The target is coenzyme F420:L-glutamate ligase, from Archaea.

Target sequence: MNFEEVVKKRASVRKYSDKLPDIKNLIKCIEIANLAPSPGNIALIKYIIIEDQEKIDEIAEACQQDFIRGSQILIVVCSEQKNAETAYESRGKKYTKQHAGAVIEHLLLEITNLGMASCWVGAYSDMILKRILEIPEDIDIEAILPIGYQSRLDKTMQRKKPVLENRIFFGTWKNKYRKPYTKISD

Starting nanobody, numbered sequentially rather than by an antibody scheme: QVQLQESGGGLVQAGDSLRLSCTTSGSVSSLRERGWFRQAPGEEREFGASISSGGSTFYADSVKGRFTISRDNAKNTVYLQMNSLKAEDTAVYYCAALPKGRRYGEERYDYWGQGTQVTVSS

Folding the sequences together gives this model.
Amino acid sequence: MNFEEVVKKRASVRKYSDKLPDIKNLIKCIEIANLAPSPGNIALIKYIIIEDQEKIDEIAEACQQDFIRGSQILIVVCSEQKNAETAYESRGKKYTKQHAGAVIEHLLLEITNLGMASCWVGAYSDMILKRILEIPEDIDIEAILPIGYQSRLDKTMQRKKPVLENRIFFGTWKNKYRKPYTKISD
Amino acid sequence: QVQLQESGGGLVQAGDSLRLSCTTSGSVSSLRERGWFRQAPGEEREFGASISSGGSTFYADSVKGRFTISRDNAKNTVYLQMNSLKAEDTAVYYCAALPKGRRYGEERYDYWGQGTQVTVSS
Repeated sequence: MNFEEVVKKRASVRKYSDKLPDIKNLIKCIEIANLAPSPGNIALIKYIIIEDQEKIDEIAEACQQDFIRGSQILIVVCSEQKNAETAYESRGKKYTKQHAGAVIEHLLLEITNLGMASCWVGAYSDMILKRILEIPEDIDIEAILPIGYQSRLDKTMQRKKPVLENRIFFGTWKNKYRKPYTKISD
Repeated sequence: QVQLQESGGGLVQAGDSLRLSCTTSGSVSSLRERGWFRQAPGEEREFGASISSGGSTFYADSVKGRFTISRDNAKNTVYLQMNSLKAEDTAVYYCAALPKGRRYGEERYDYWGQGTQVTVSS
């Protein structure tokens, strides 16, 4: 599958088949995700892989999202500052979130490339999840990724082609027009 | 083998409460999940509420805050407490169970009771 096909195929899949993902493939996805750009090189992304069904049910309840129970494996993506000095700077927090987003998208793309499916879950109670997973207070939870194979019963539709008319500017903000090339005789 | 028996249905007025019970015969330890579905006349059966073997609970949006699922493991019984009942809650209520080894999915419940009628008059 070429890159553009992977990008087009990646979708927020919420119904999964009974097929169990291979943990070695998931570790490969994590290896690929760690190649993502790291602004300022200040963040360390860490991963909790959850295979226990009762733990998955507990997390699904904490997220109030039943579909999470349909996955056999979750990856909980966490972020940590590499040193305490950068933890308090507003730029440090920005760079950490940017890096985490890049890592998560790399994960989702490689999961898709290997024929699996996932969904980026961003709605949950941080306090409840940290208690369930024994995550320290100074570690941020960035996402929960339920992982499986897309069910034949899933009705996720292919995303529409984007409308870019008001999203691309040239030279300066709001300028929608490229200046005509003017050849100047020397 | 697992068999499910509902009880507690009936006729009530809007605003009333009703408690359904579902008793399981056979090995409850073989079940991942027990729950309640309902079917109004002419409609598809829809999920209401469920409780996992670990005690986690899940609710459809249409019943959140009004319905409470609970269990008594000593009696192999699951309860659905239905408060603030509305006419649209009128349906046949089915107890259902999902075996261990199955992925969660509303379409994957294997064991079903006979159903109990709940009628809410306005």

Every structure and effect described here comes from a computational prediction of the interface, not from a measurement.

## Variant 1: Arg32

Let's talk about isoleucine in place of Arg32, in the binder's CDR1 loop. It hurts predicted binding. The substitution trades a positive charge for a branched hydrocarbon, but neither design can be placed reliably on the target, so contacts can't explain the drop. The starting design remains our baseline, the best design so far.

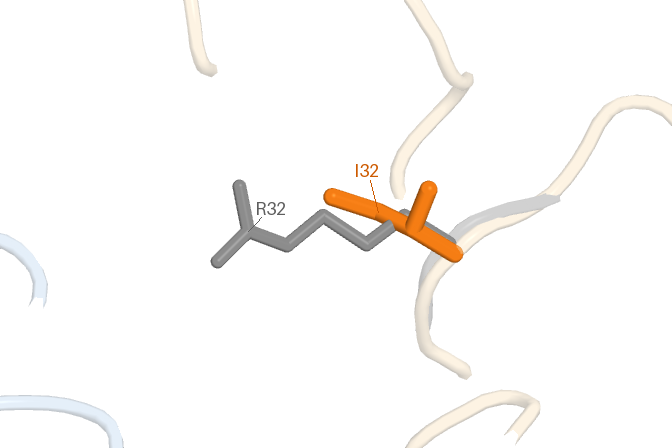
Isoleucine (orange) in place of Arg32 (gray), with no target residue (blue in other close-ups) near enough to draw. Only one of the repeated predictions is pictured each time, with dashes for its possible hydrogen bonds; the text goes by what most predictions agree on, which may be fewer bonds.

## Variant 2: Arg103

Next is lysine in place of Arg103, in CDR3. Predicted affinity worsens. Lysine keeps the charge while offering fewer hydrogen bond donors, though with both binding modes uncertain, we can't tell whether that matters. Arg103 stays.

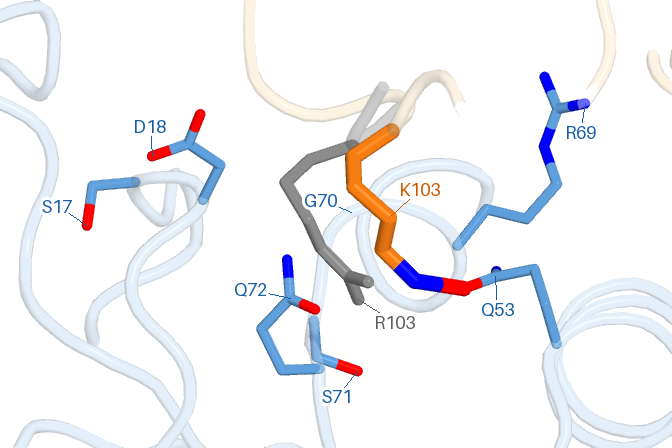
Lysine in place of Arg103, with target residues including Asp18, Gln53 and Gln72.

## Variant 3: Gly54 and Gly105

Benchmarked against the baseline, the variant with arginine in place of Gly54 (CDR2) and serine in place of Gly105 (CDR3) ranks higher for predicted binding.

The nanobody now has a well-defined position on the target. Its Ser105 hydrogen-bonds to the backbone of target Tyr16 and rests against Asp18, while its Arg54 just grazes target Glu54. Replacing flexible glycines may also steady the loops. Neither substitution can take sole credit, and both enter the baseline.

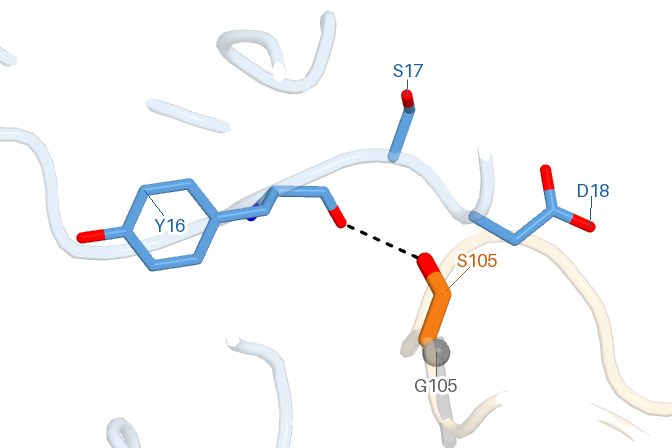
Serine in place of Gly105, with target Tyr16, Ser17 and Asp18.

## Variant 4: Tyr104 and Ser105

If CDR3 takes lysine in place of Tyr104 and glutamate in place of Ser105, the nanobody is expected to bind far worse.

In the baseline, Tyr104 lies against target Arg69 and Gly70 and hydrogen-bonds to Arg69, while its backbone bonds to Gln53 and Gln72. The variant has no reliable placement. Repulsion could contribute at either site, with lysine near target Arg69 and glutamate near target Asp18. Neither is kept.

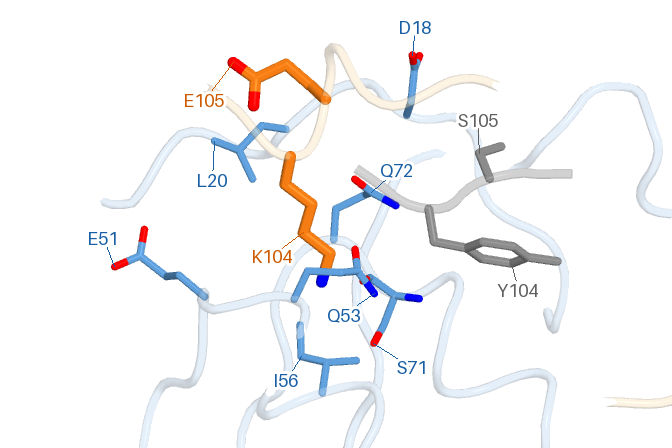
Lysine in place of Tyr104 and glutamate in place of Ser105, with target residues including Asp18, Gln53 and Gln72.

## Variant 5: Arg32 and Arg103

Carrying histidine in place of Arg32 and leucine in place of Arg103, the modelled complex appears far less stable than the baseline.

Binder Arg32 normally leans on target Gln53 and forms a salt bridge with Asp57, despite the nearby positive Arg69. Binder Arg103 hydrogen-bonds to target Gln72 and the Glu51 backbone. Histidine is mostly neutral and leucine's side chain can't hydrogen-bond, which may be why the binding mode becomes uncertain. Both arginines stay.

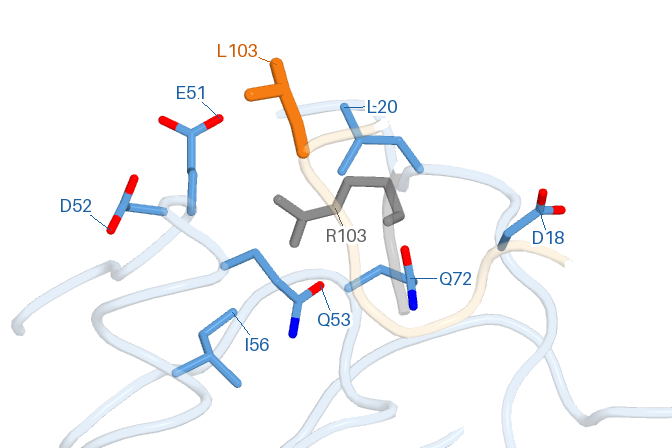
Leucine in place of Arg103, with target residues including Leu20, Glu51 and Gln72.

## Variant 6: Glu107

Let's look at leucine in place of Glu107, in CDR3. It badly hurts predicted binding.

The glutamate nestles among target Ser17, Ser151 and Leu153, hydrogen-bonding to Ser151 and the Arg152 backbone. With leucine, the nanobody no longer docks convincingly, suggesting that this spot needs a hydrogen bond acceptor as well as packing. The baseline stands.

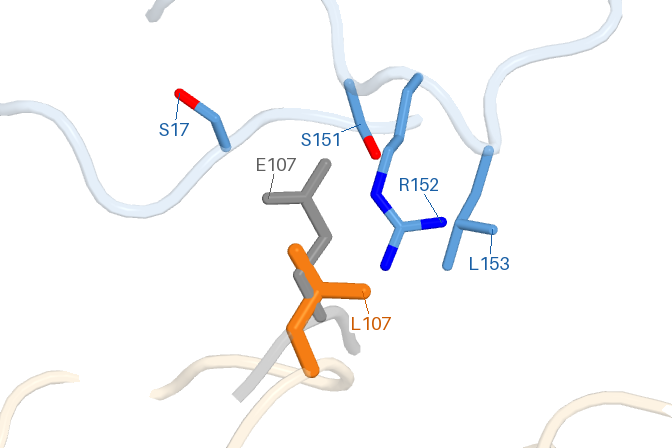
Leucine in place of Glu107, with target Ser17, Ser151, Arg152 and Leu153.

## Variant 7: Tyr104 and Glu107

Next come leucine in place of Tyr104 and arginine in place of Glu107. Predicted affinity worsens.

The pair removes the aromatic ring beside target Arg69 and reverses the charge beside target Ser151, and the placement becomes unreliable. The contacts don't explain why the drop is milder than with Leu107 alone. Both substitutions are discarded.

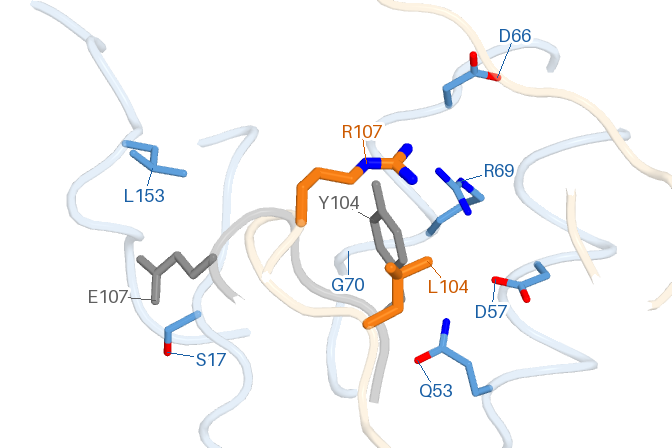
Leucine in place of Tyr104 and arginine in place of Glu107, with target residues including Ser17, Arg69 and Leu153.

## Variant 8: Val28

Set against the baseline, the variant with isoleucine in place of Val28 ranks about equally for predicted binding.

Neither side chain at this CDR1 position touches the target consistently, so the extra carbon probably has little to do. Elsewhere, binder Arg103 stops packing against target Gln72, at no evident cost. Val28 is retained.

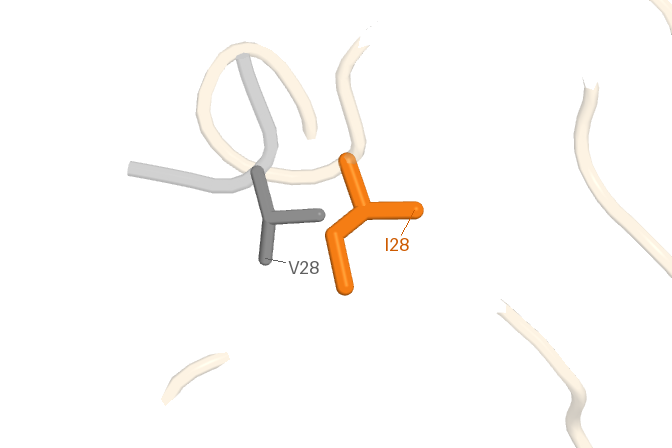
Isoleucine in place of Val28, with no target residue close enough to show.

## Variant 9: Ser50

If glutamate goes in place of Ser50, in CDR2, the nanobody is predicted to bind much worse.

Ser50 hydrogen-bonds to target Arg69. Glutamate might seem a natural partner for that arginine, yet the variant loses its defined binding mode. Perhaps the longer side chain doesn't fit, or it clashes with the charge of binder Glu33, which already pairs with Arg69. Serine stays.

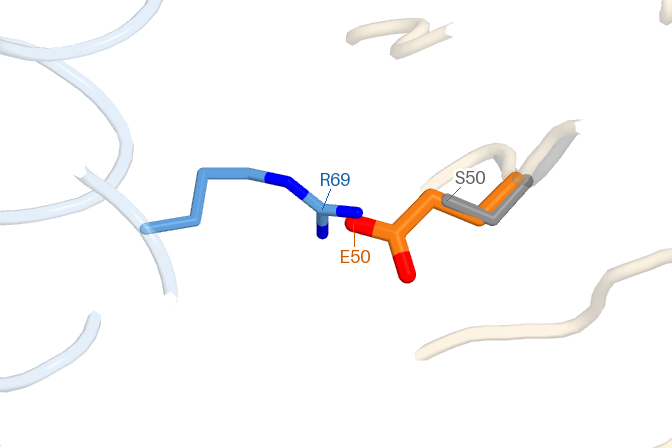
Glutamate in place of Ser50, with target Arg69.

## Variant 10: Ser105

With lysine in place of Ser105, the computed complex looks much less stable than the baseline.

Lysine could in principle attract target Asp18, but it lacks the short hydroxyl side chain suited to bonding with the Tyr16 backbone. No dependable placement emerges, which suggests that a close fit matters more here than opposite charge. Ser105 remains.

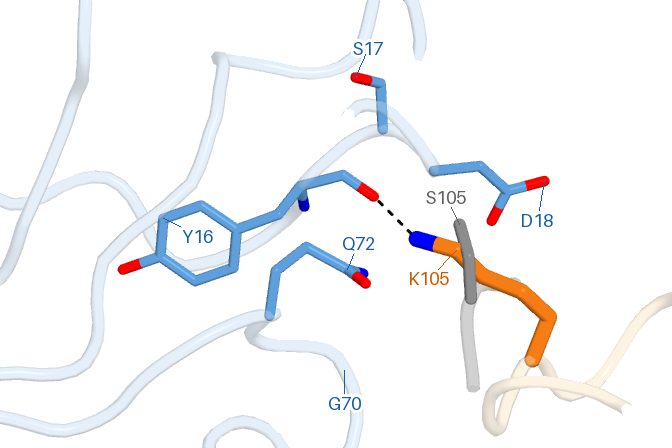
Lysine in place of Ser105, with target residues including Tyr16, Ser17 and Asp18.

## Variant 11: Pro99

Let's talk about glutamate in place of Pro99, in CDR3. It helps predicted binding.

Neither residue makes lasting contact with the target, but further along the loop, binder Ser105 gains packing against target Ser17. The benefit may be indirect, with the loop settling differently once proline's backbone constraint is gone. Glu99 joins the baseline.

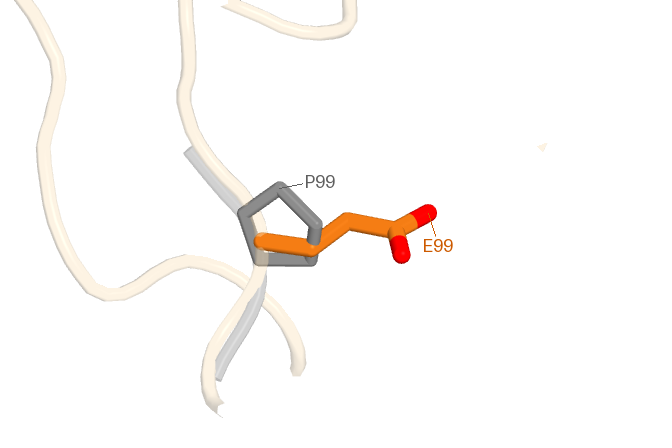
Glutamate in place of Pro99, with no target residue near enough to draw.

## Variant 12: Ser56 and Tyr59

Next are alanine in place of Ser56 and phenylalanine in place of Tyr59, both in CDR2. Predicted affinity improves.

Each substitution removes a hydroxyl. Ser56 hydrogen-bonds to target Glu61, which alanine only brushes, while Phe59 preserves the backbone hydrogen bond to target Asp66. Binder Arg103 also loses its packing against target Gln72. These contacts don't account for the gain, and the pair is carried forward together.

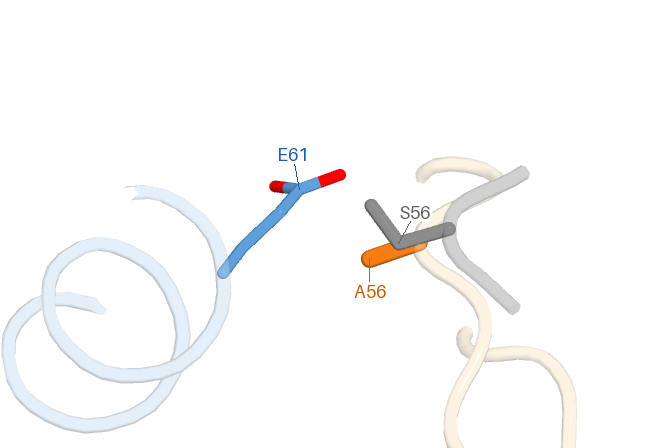
Alanine in place of Ser56, with target Glu61.

## Variant 13: Tyr104 and Ser105

Compared with the baseline, the variant with glycine in place of Tyr104 and phenylalanine in place of Ser105 ranks far lower for predicted binding.

Gly104 makes only glancing contacts, giving up tyrosine's packing against target Arg69 and its backbone bonds to Gln53 and Gln72. Phe105 meets target Lys15 and bonds backbone to backbone with Tyr16.

The nanobody also shifts. Its Arg32, Ser52 and Ser53 find new contacts, but its Phe59 and Lys64 let go of target Asp66. The gains apparently can't cover the losses, and the baseline holds.

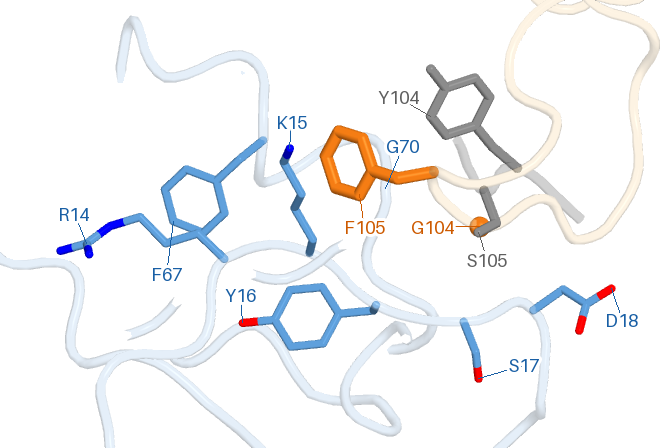
Glycine in place of Tyr104 and phenylalanine in place of Ser105, with target residues including Lys15, Tyr16 and Asp18.

## Variant 14: Phe58

If CDR2 has lysine in place of Phe58, the nanobody is expected to bind far more weakly.

The phenylalanine ring sits against target Asp66 and Arg69, and without it the docking becomes uncertain. These charged neighbours probably favor a flat surface to lie against, and lysine may also repel Arg69. Phe58 stays.

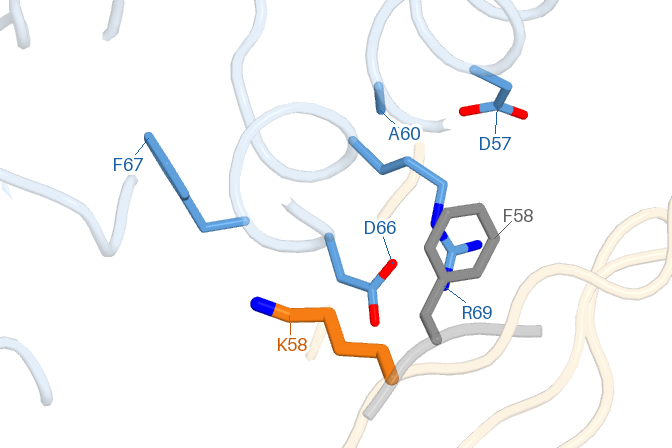
Lysine in place of Phe58, with target residues including Asp57, Asp66 and Arg69.

## Variant 15: Glu33 and Glu107

Carrying aspartate in place of both Glu33 (CDR1) and Glu107 (CDR3), the modelled complex appears about as stable as the baseline.

Both side chains shorten but keep their charge. Asp33 retains the salt bridge to target Arg69, though it sits near the negative Asp57, and binder Tyr104 gains contact with target Gly70. Asp107 still hydrogen-bonds to target Ser151 but loses glutamate's packing and its bond to the Arg152 backbone. The pair isn't adopted.

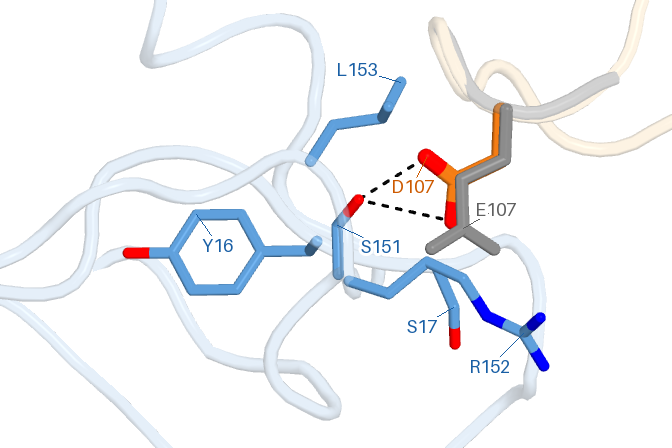
Aspartate in place of Glu107, with target residues including Ser151, Arg152 and Leu153.

## Variant 16: Glu33

Let's consider aspartate in place of Glu33 on its own. It helps predicted binding.

Again the salt bridge to target Arg69 survives and binder Tyr104 settles against target Gly70. The shorter side chain may allow a closer fit that outweighs repulsion from target Asp57. By comparison, Asp107 seems to cancel this benefit in the previous variant. Asp33 enters the baseline.

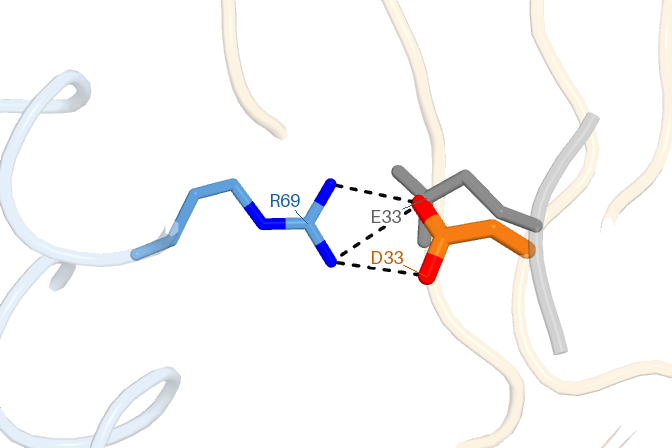
Aspartate in place of Glu33, with target Arg69.

## Variant 17: Arg32 and Arg54

Next up are valine in place of Arg32 and histidine in place of Arg54. Predicted affinity falls sharply.

In the baseline, Arg32 hydrogen-bonds to target Gln53 and pairs with Asp57, while Arg54 now forms a salt bridge with target Glu61. The variant can't be placed with confidence, plausibly because it takes away the positive charges facing this acidic helix. Both arginines are retained.

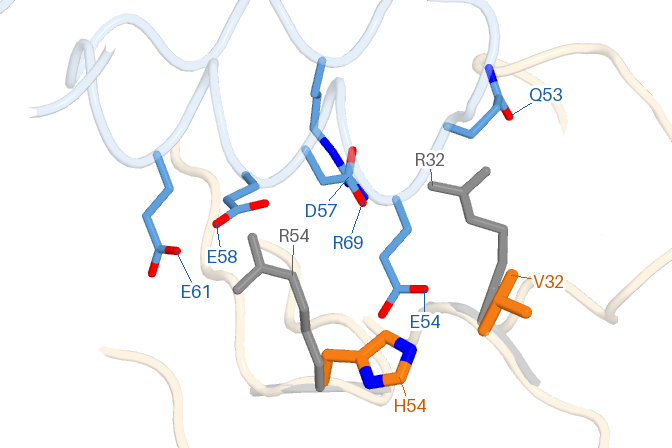
Valine in place of Arg32 and histidine in place of Arg54, with target residues including Gln53, Asp57 and Glu61.

## Variant 18: Arg103 and Glu106

Benchmarked against the baseline, the CDR3 variant with asparagine in place of Arg103 and isoleucine in place of Glu106 ranks far lower for predicted binding.

Asn103 still reaches target Gln53 and the Gln72 backbone, but loses Leu20 and the bond to the Gln72 side chain. Ile106 only skims target Leu153, whereas glutamate forms a salt bridge with Lys15. Binder Arg32 also loses its hydrogen bond to target Gln53, and binder Ser105 its packing against target Ser17. Either substitution could be responsible, and neither is kept.

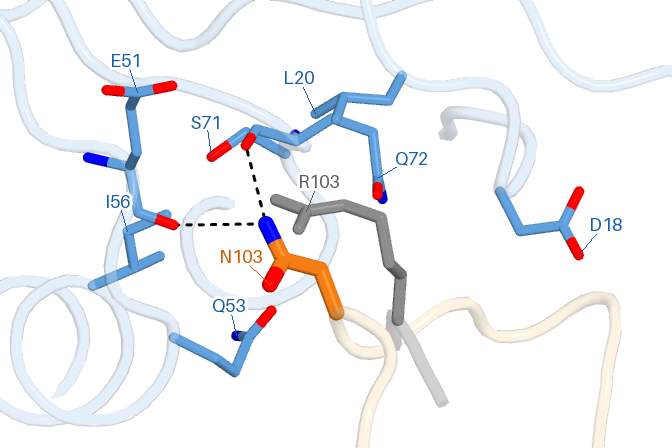
Asparagine in place of Arg103, with target residues including Leu20, Gln53 and Gln72.

## The resulting design

Variant 16 is the best overall, with a confidently modelled interface and far better predicted binding than the start. Its new residues are Asp33, Arg54, Ala56, Phe59, Glu99 and Ser105.

Final sequence: QVQLQESGGGLVQAGDSLRLSCTTSGSVSSLRDRGWFRQAPGEEREFGASISSRGATFFADSVKGRFTISRDNAKNTVYLQMNSLKAEDTAVYYCAALEKGRRYSEERYDYWGQGTQVTVSS

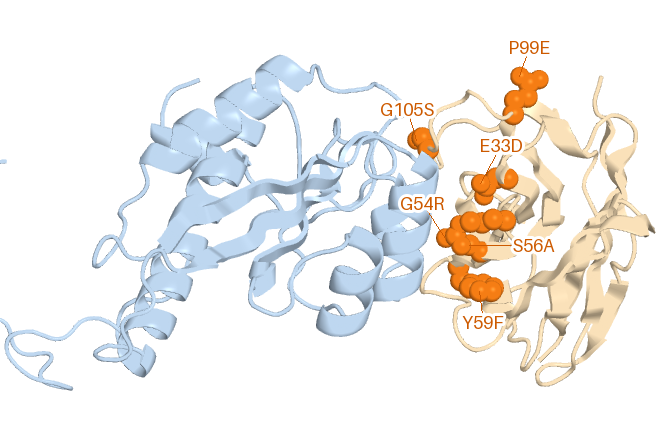
The whole final complex, with the target pale blue, the binder pale orange and side chains that differ from the start as orange spheres.

## What this target wants

Around target Arg69, the predictions favor a short acid at binder position 33, a small hydroxyl at 50 and aromatic rings at 58 and 104. Along the acidic helix, they favor arginines at 32 and 54, facing target Asp57 and Glu61.

In CDR3, they favor a long hydrogen bond donor at 103, a serine at 105 against the target's Tyr16 backbone, and glutamates at 106 and 107 that reach target Lys15 and Ser151. The evidence for positions 54, 104 and 106 comes only from paired substitutions. Binder Glu44, Lys64 and Arg108 add salt bridges to target Arg152, Asp66 and Asp18 respectively, though no variant tests them.

The predictions argue against swapping charged contact residues for hydrophobic ones, shortening Glu107, or putting long charged side chains at 50, 58 or 105. At those last positions, a nearby opposite charge appears to count for less than a side chain of suitable size and shape.